Mutating a minibinder against alanine–tRNA ligase

Target, alanine–tRNA ligase from Nitrososphaerota incertae sedis (possibly a single domain of it): MLSKTGEDAKKKVKQIVKRTAESSAKSAIAQAKILGRVKLFITVEEELDDEYHIAVGEQAVNLDKSLIYCALIIKNGSIRIVAFSGIDAVNTKKAGDLVKDVAKILGGSGGGKDTFGQGGGKDMLKIKDALLAAEQFILGK

Starting binder, 81 residues: MARILEFIDEEDLEDMAEFVLENADDDNAADEIEKFIEKVIERLAKKAGKKFFSPNQEEKIKAIILQKILKILEKIEEEEQ

Co-folded model of the target and the binder:
């Protein structure tokens, strides 16, 4: 268990992480691809944990309600999937459904709520296919 | 990015973690901690042969450093038990 000083230290670092995630969220919105009535930001990451991408995605869809955010997070030959759908994007594609569809391509499984989903897969050779398919899943093709 | 991350040595991370611990009690310390980390990122740019990183690269490097600092702080807590 952390001492009080150690808890304060972690709290301060997490505060800075939150600010950094907010900046990343604005960047994700700016880079998002317009797909009809919604926007998609999808990325492949290796160095940052699920928790960071969850923080970014949550903030991004709160700032832009039409955004769908998806991160494929590579660690140790395995792929984690986190996704968010903004409240104005849910009727186009629920986050849990997107994760389930993407995970299937990656040889895995996933699911979740209308606004937030998680999943995983292990087929590293299918990452490019999953990125391309995500756009088609959102367009209903 | 993996090549840039090779320039982050463990001494720099431990120095940053020590700075965080020494400054954690101040309510305004988050800004000073962030400035310290940003100076370390400037040194990394020089080691990588750059004047500075792009804003997007800087954000990622900063997030990665913060994540590593959190792990060091957690490890210090475990060793103090």
């Amino acid at each position: 268990m952390l001492s009080k000083t150690g808890e304060d230290a972690k709290k301060k670092v997490k505060q800075i992480v939150k600010r950094t995630a907010e900046s990343s969220a604005k960047s994700a919105i700016a880079q998002a691809k317009i797909l009809g009535r919604v926007k998609l930001f999808i990325t492949v990451e290796e160095e940052l944990d699920d928790e960071y991408h969850i923080a970014v995605g949550e903030q991004a869809v709160n700032l832009d309600k039409s955004l769908i955010y998806c991160a494929l997070i590579i660690k140790n030959g395995s792929i984690r999937i986190v996704a968010f759908s903004g409240i104005d994007a849910v009727n186009t594609k629920k986050a849990g459904d997107l994760v389930k569809d993407v995970a299937k391509i990656l040889g895995g499984s996933g699911g979740g709520k209308d606004t937030f989903g998680q999943g995983g897969g292990k087929d590293m050779l299918k990452i490019k296919d999953a990125l391309l398919a995500a756009e088609q899943f959102i367009l209903g093709k | 990015m993996a090549r840039i991350l090779e320039f982050i040595d463990e001494e720099d991370l431990e120095d940053m973690a020590e700075f965080v611990l020494e400054n954690a009690d101040d309510d305004n310390a988050a800004d000073e901690i962030e400035k310290f980390i940003e100076k370390v990122i400037e040194r990394l740019a020089k080691k990588a042969g750059k004047k500075f990183f792009s804003p997007n690269q800087e954000e990622k490097i900063k997030a990665i450093i913060l994540q590593k600092i959190l792990k060091i702080l957690e490890k210090i807590e475990e060793e103090e038990q």

The site is mostly helical. The target's N-terminal helical stretch presents small or nonpolar residues (Ala9, Val13, Ile16, Val17) among basic ones (Lys10, Lys12, Lys14, Arg19), followed by Ser23 and Ser27. Nearby, Leu48 and Tyr52 lie beside the acidic Glu45, Glu47 and Asp49. The starting binder meets this surface mainly with helix 4, supported by helices 1 to 3. All structures and all changes in binding described here are computational predictions, and none has been checked by experiment. Each mutant is made from, and compared with, the best design so far.

1. What does A30N, in binder helix 3, do to the starting design?

Result: It is predicted to improve binding. Ala30 rests against target Gln15, whereas Asn30 hydrogen-bonds to target Lys12, plausibly helping because an amide can accept a bond that a methyl group cannot. The surroundings shift too: binder Ile33 gains contact with Lys12, while binder Asp31 loses its salt bridge to target Arg19. A30N is carried forward.

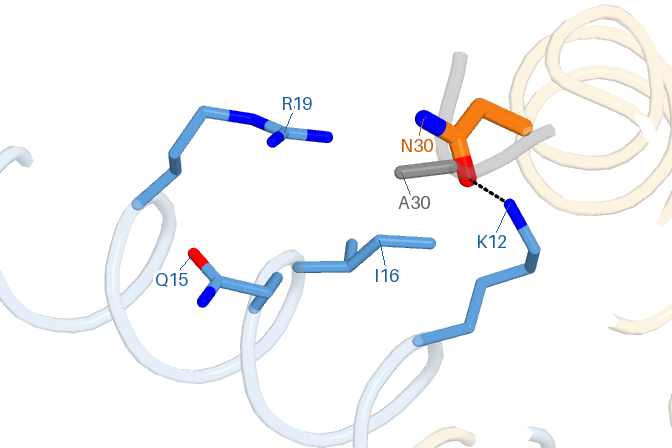
A30N beside target Lys12, Gln15, Ile16 and Arg19, with the old side chain gray, the new one orange and target residues blue. Each close-up shows one of several predicted models, with close polar atoms joined by dashes; the description keeps to bonds found in a majority of the models.

2. How does L5W/D27Q/A29S, spanning helix 1, a loop and helix 3, compare?

Result: This mutant is inferior by the score. Trp5 keeps the leucine's contact with target Glu47 and adds a hydrogen bond, and position 27 only grazes target Lys12 either way. Ser29 gives up the alanine's packing on Lys12, and binder Leu21 moves from target Thr5 and Ala9 toward Leu2. Lost packing may outweigh the new bonds, but no single mutation can be blamed.

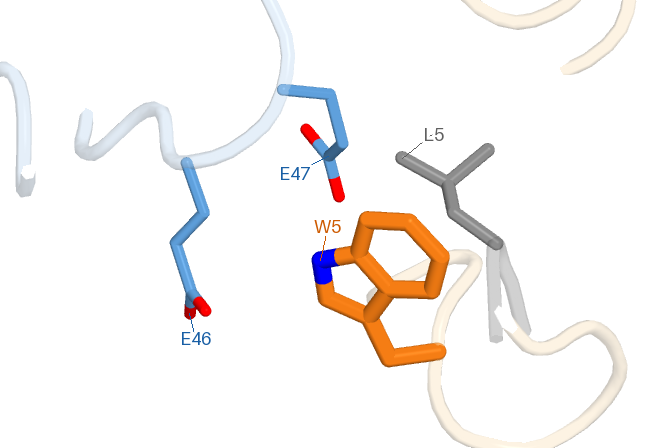
L5W near target Glu46 and Glu47, with the old binder overlaid on the new pose.

3. What follows from A29I/N56D/K60Y, in helices 3 and 4?

Result: Computed binding goes up. Ile29 meets target Lys12 with a larger nonpolar side chain than alanine. Asp56 loses the asparagine's hydrogen bond to target Ser27. At position 60, a salt bridge to target Glu45 becomes a tyrosine hydrogen bond, and the ring lies against Glu45, Glu47 and Leu48. Broader packing could explain the gain, although the credit belongs to the set. All three mutations are kept.

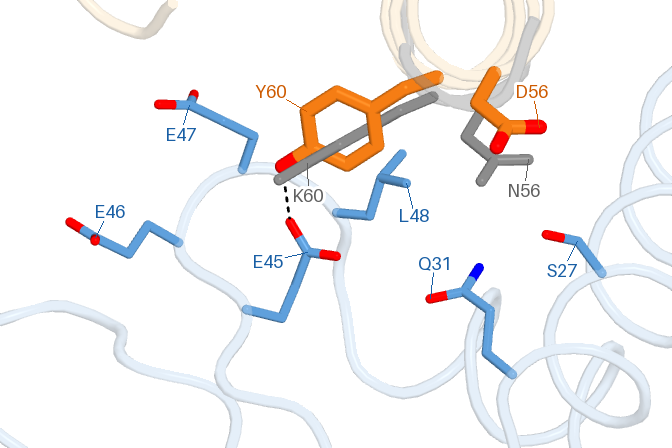
K60Y and N56D with target Ser27, Gln31, Glu45, Glu47 and Leu48.

4. What is the effect of D25K/Q67Y/L73M, in a loop and helix 4?

Result: The mutant is a far poorer predicted binder. Lys25 removes a like-charge pairing with target Asp8, and Met73 adds target Val13 to the leucine's contacts. However, Gln67 hydrogen-bonds to the backbone of target Glu47 and Asp49, and Tyr67 retains a bond only to Asp49. Binder Glu59 also loses its bonds to target Ser23 and Ser24. A ring may fit this loop less well than a slender amide, though that is not tested alone.

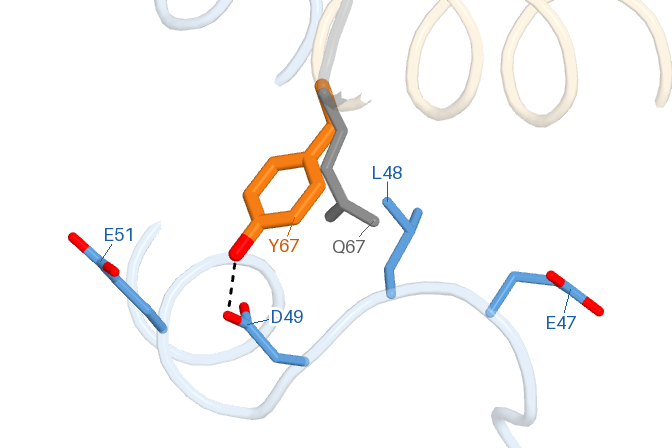
Q67Y beside target Glu47, Leu48, Asp49 and Glu51.

5. How does Y60K/E74D/E80A, all in helix 4, fare?

Result: Computed binding is about the same. Lys60 trades the ring's packing for the original salt bridge to target Glu45. Asp74 forms a salt bridge with target Lys10, which the glutamate scarcely reaches, while Ala80 lets go of target Leu2. New charge pairs may offset the lost packing. The best design so far is retained.

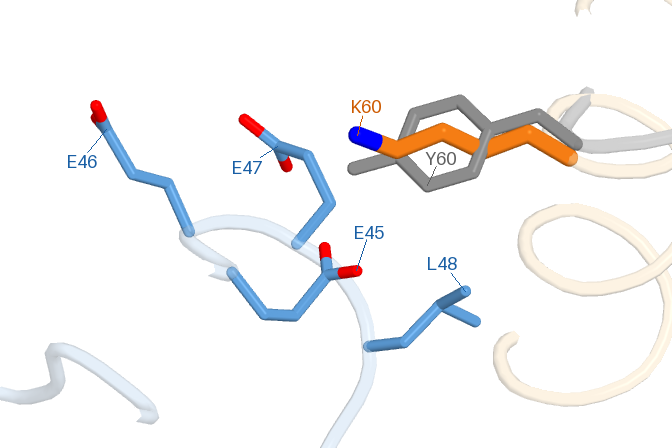
Y60K next to target Glu45, Glu46, Glu47 and Leu48.

6. What happens with E34Q/A63K/L73A, in helices 3 and 4?

Result: It is predicted to impair binding severely, and the complex cannot be modelled reliably. Beforehand, Glu34 only brushes target Ile16, Ala63 sits against target Leu48 and Tyr52, and Leu73 covers target Ala9 and Lys10. A long, charged lysine may not fit the alanine's space, and shortening residue 73 could remove packing, but there are no dependable new contacts to confirm either idea.

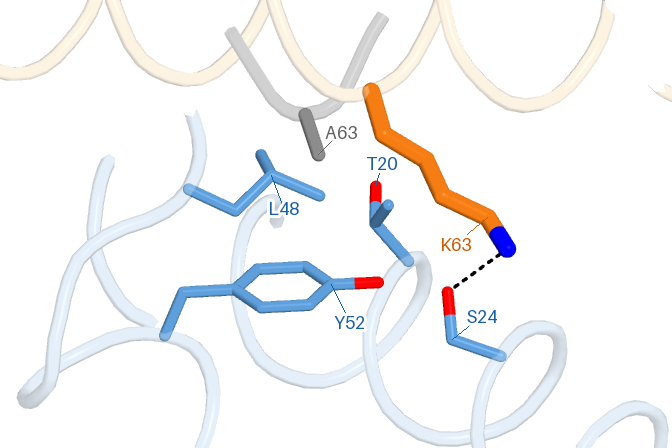
A63K with target Thr20, Ser24, Leu48 and Tyr52.

7. What comes of L66W/L70F/L73E, along one face of helix 4?

Result: Computed binding falls sharply, with no trustworthy bound arrangement. In the best design so far, these leucines follow the target helix: Leu66 on Val13, Ile16 and Val17, Leu70 on Lys10, Val13 and Lys14, and Leu73 on Ala9 and Lys10. Introducing two rings and a charge together may disrupt that fit, although their separate effects are unknown here.

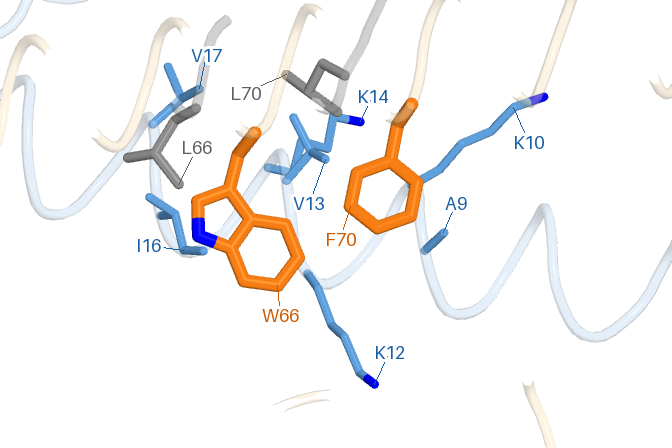
L70F and L66W with target Lys10, Val13, Lys14, Ile16 and Val17.

8. What does the charge reversal E14R, in helix 2, do?

Result: The mutant is level by the score. Neither glutamate nor arginine makes lasting contact with the target, which probably explains the indifference to charge. The mutation is not kept.

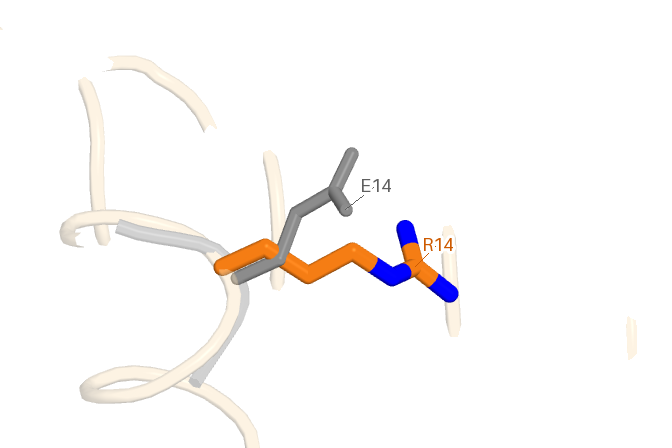
E14R, with no target residue near enough to be drawn.

9. How does N30L/E59T/E77V, in helices 3 and 4, compare?

Result: It is a better predicted binder. Asn30 by now only skims target Lys12 and Ile16, whereas Leu30 packs against both. Thr59 stays on target Ser23 but forgoes the glutamate's hydrogen bonds to Ser23 and Ser24. Val77 settles on target Gly6, removing both a salt bridge to Lys10 and a like-charge pairing with Glu7. Close nonpolar fit appears to compensate for the lost polar bonds, though no mutation is isolated. This becomes the best design so far.

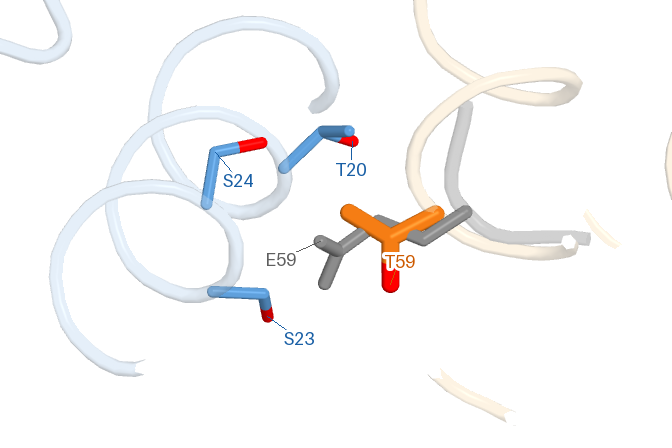
E59T beside target Thr20, Ser23 and Ser24.

10. What is the effect of Y60K/L73I/E74D, in helix 4?

Result: Predicted binding hardly changes. Lys60 again exchanges ring packing for a salt bridge to target Glu45, and Asp74 again pairs with target Lys10. Ile73 preserves the contacts with target Ala9 and Lys10, while binder Val77 leaves target Gly6. Gains and losses seem to balance, and nothing is carried forward.

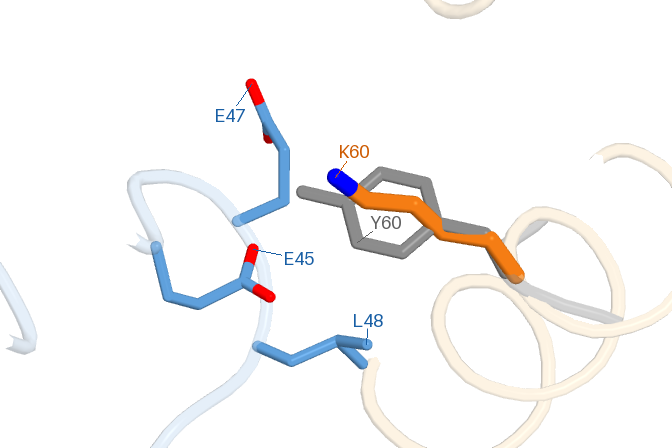
Y60K with target Glu45, Glu47 and Leu48.

11. What happens with L70W alone, in helix 4?

Result: The mutant is an equally good predicted binder. Trp70 covers the same target residues as leucine, namely Lys10, Val13 and Lys14, and binder Lys71 gains a salt bridge to target Asp49. The flexible lysines may make room for a ring, so bulk at this position is not in itself a likely explanation for mutant 7. Leu70 stays.

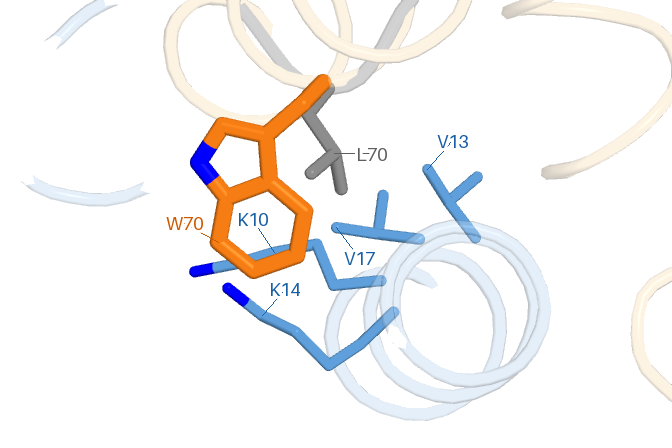
L70W against target Lys10, Val13, Lys14 and Val17.

12. How does L73I fare by itself?

Result: Computed binding holds steady. Ile73 keeps target Ala9 but loses Lys10, and binder Leu21 picks up Ala9. The exact shape of this helix 4 side chain seems to matter little, and the leucine is retained.

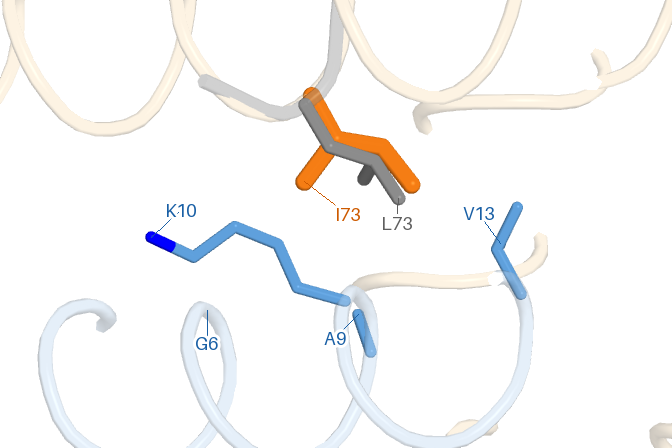
L73I near target Gly6, Ala9, Lys10 and Val13.

13. What follows from A2N/L66F/V77L, in helices 1 and 4?

Result: This mutant is greatly inferior by the score. Position 2 remains at the fringe of target Glu47. Phe66 adds target Val13 to Ile16 and Val17, and Leu77 adds target Lys10 to Gly6. Elsewhere, binder Leu21 leaves target Thr5 and binder Glu34 leaves Ile16. The contacts do not readily explain so large a drop. Crowding is possible, and mutant 7 also has a ring at position 66.

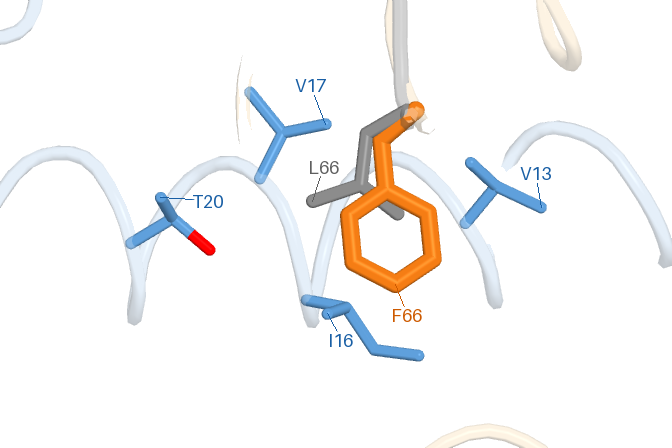
L66F with target Val13, Ile16, Val17 and Thr20.

14. What does L21N/Q67K/E80Y, in helices 2 and 4, do?

Result: Computed binding goes down a long way. Asn21 loses the leucine's contact with target Thr5, and neighbouring binder Val20 and Ala24 come off target Ala9. Tyr80 stays on target Leu2. Lys67 forms a salt bridge with target Asp49 but gives up the backbone hydrogen bonds to Glu47 and Asp49. As in mutant 4, the glutamine's hold on this loop may be hard to replace, though the loosened helix 2 could also be responsible.

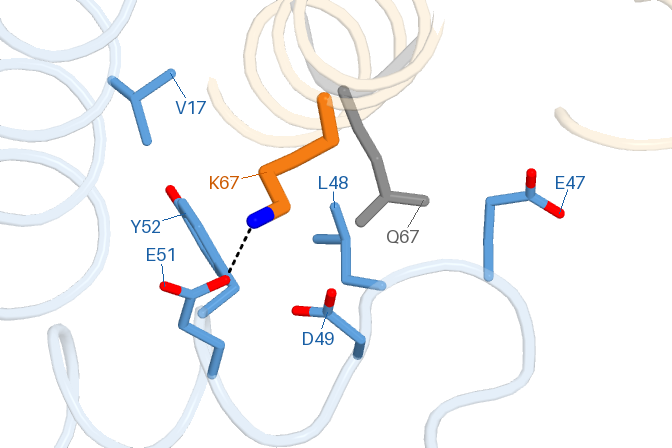
Q67K beside target Glu47, Leu48, Asp49, Glu51 and Tyr52.

15. What is the effect of V20T, in helix 2?

Result: It is predicted to leave binding essentially unchanged. Threonine resembles valine in shape and rests on target Ala9 in the same way, so its hydroxyl appears to be tolerated without benefit. Val20 remains.

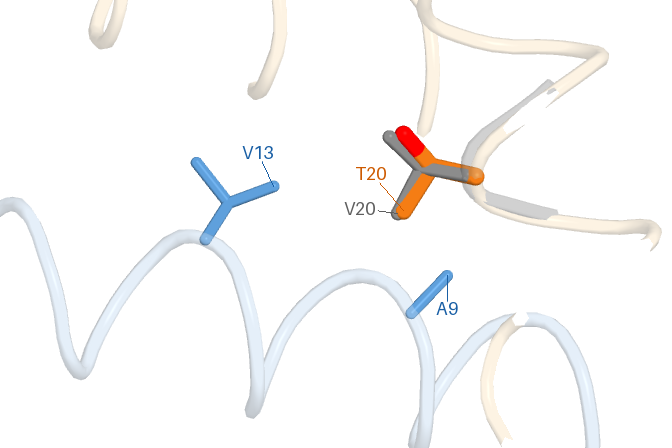
V20T near target Ala9 and Val13.

16. How does A24K/K50V/Y60H, in two loops and helix 4, compare?

Result: The two designs are comparable by the score. Lys24 keeps target Asp8 and trades Ala9 for Thr5, while position 50 stays clear of the target. His60 preserves the hydrogen bond to target Glu45 and the packing on Glu45 and Leu48, losing Glu47. The smaller ring seems to do much of the tyrosine's job. These mutations are not adopted.

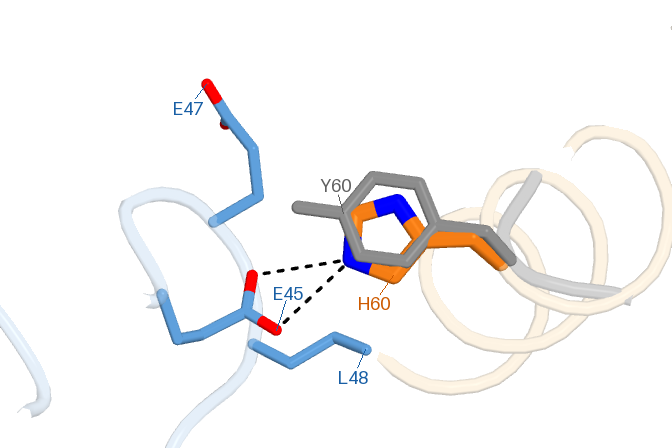
Y60H with target Glu45, Glu47 and Leu48.

17. What happens with L73E on its own?

Result: Computed binding stays about level. Glu73 still packs on target Ala9 and hydrogen-bonds to the backbone of Lys10, while binder Val77 and Glu80 lose target Gly6 and Leu2. Position 73 apparently accepts a charge, which shifts suspicion in mutant 7 toward L66W or the combination. Leu73 is kept.

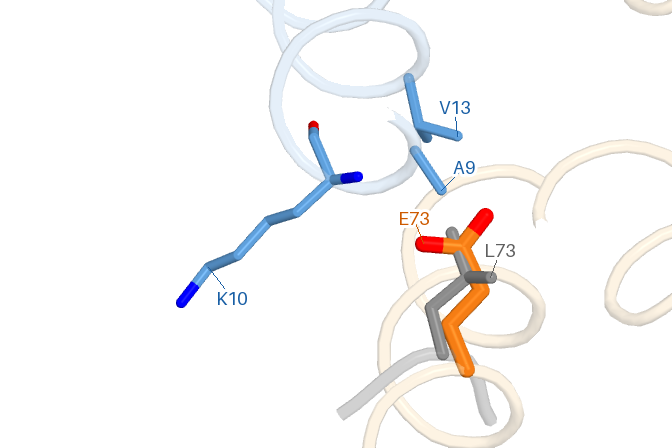
L73E beside target Ala9, Lys10 and Val13.

18. What comes of L5I/E34K/L73Y, in helices 1, 3 and 4?

Result: The mutant is predicted to impair binding. Each new side chain keeps its predecessor's partners: Ile5 on target Glu47, Lys34 on Ile16, and Tyr73 on Ala9 and Lys10. The contacts therefore leave the decline unexplained, although a lysine may be unwelcome near target Arg19.

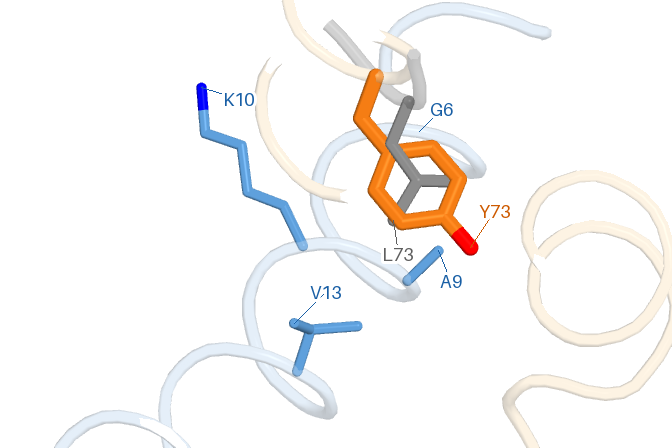
L73Y with target Gly6, Ala9, Lys10 and Val13.

The best design overall is mutant 9, which differs from the start by A29I/A30L/N56D/E59T/K60Y/E77V. It is a far better predicted binder than the starting design, and its interface is modelled with confidence.

Final binder: MARILEFIDEEDLEDMAEFVLENADDDNILDEIEKFIEKVIERLAKKAGKKFFSPDQETYIKAIILQKILKILEKIVEEEQ

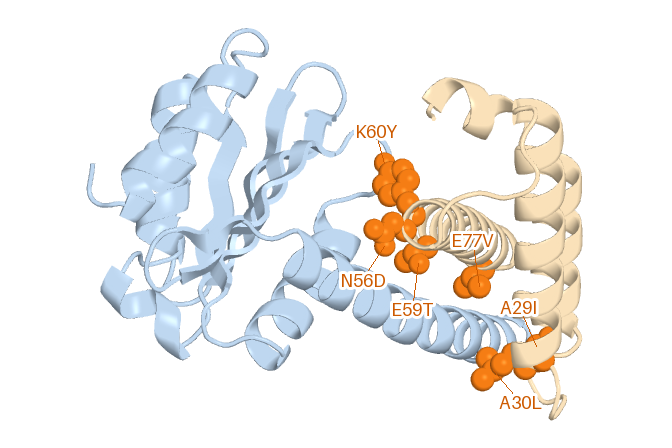
The whole final complex, with the target pale blue, the binder pale orange and side chains that differ from the start as orange spheres.

For this target, the predictions favor nonpolar packing along its N-terminal helix. Binder Leu66 and Leu70 cover the stretch from target Lys10 to Val17, Ile29 and Leu30 meet Lys12, Leu30 and Ile33 meet Ile16, and Val77 fits over Gly6. At the acidic patch, they favor a small Ala63 against target Leu48 and Tyr52, Ile64 beside Leu48, and Gln67 bonded to the loop backbone. Position 60 suits a hydrogen-bond donor for target Glu45: tyrosine is retained, but mutants with histidine or lysine do about as well.

There is latitude for threonine at binder position 20, tryptophan at 70, and isoleucine or glutamate at 73. The predictions argue against rings at 66, lysine at 63, replacing Gln67 and losing the packing of Leu21, although each warning rests on mutants with several changes. An added salt bridge or hydrogen bond does not by itself ensure better computed binding, so the existing close fit is worth protecting first.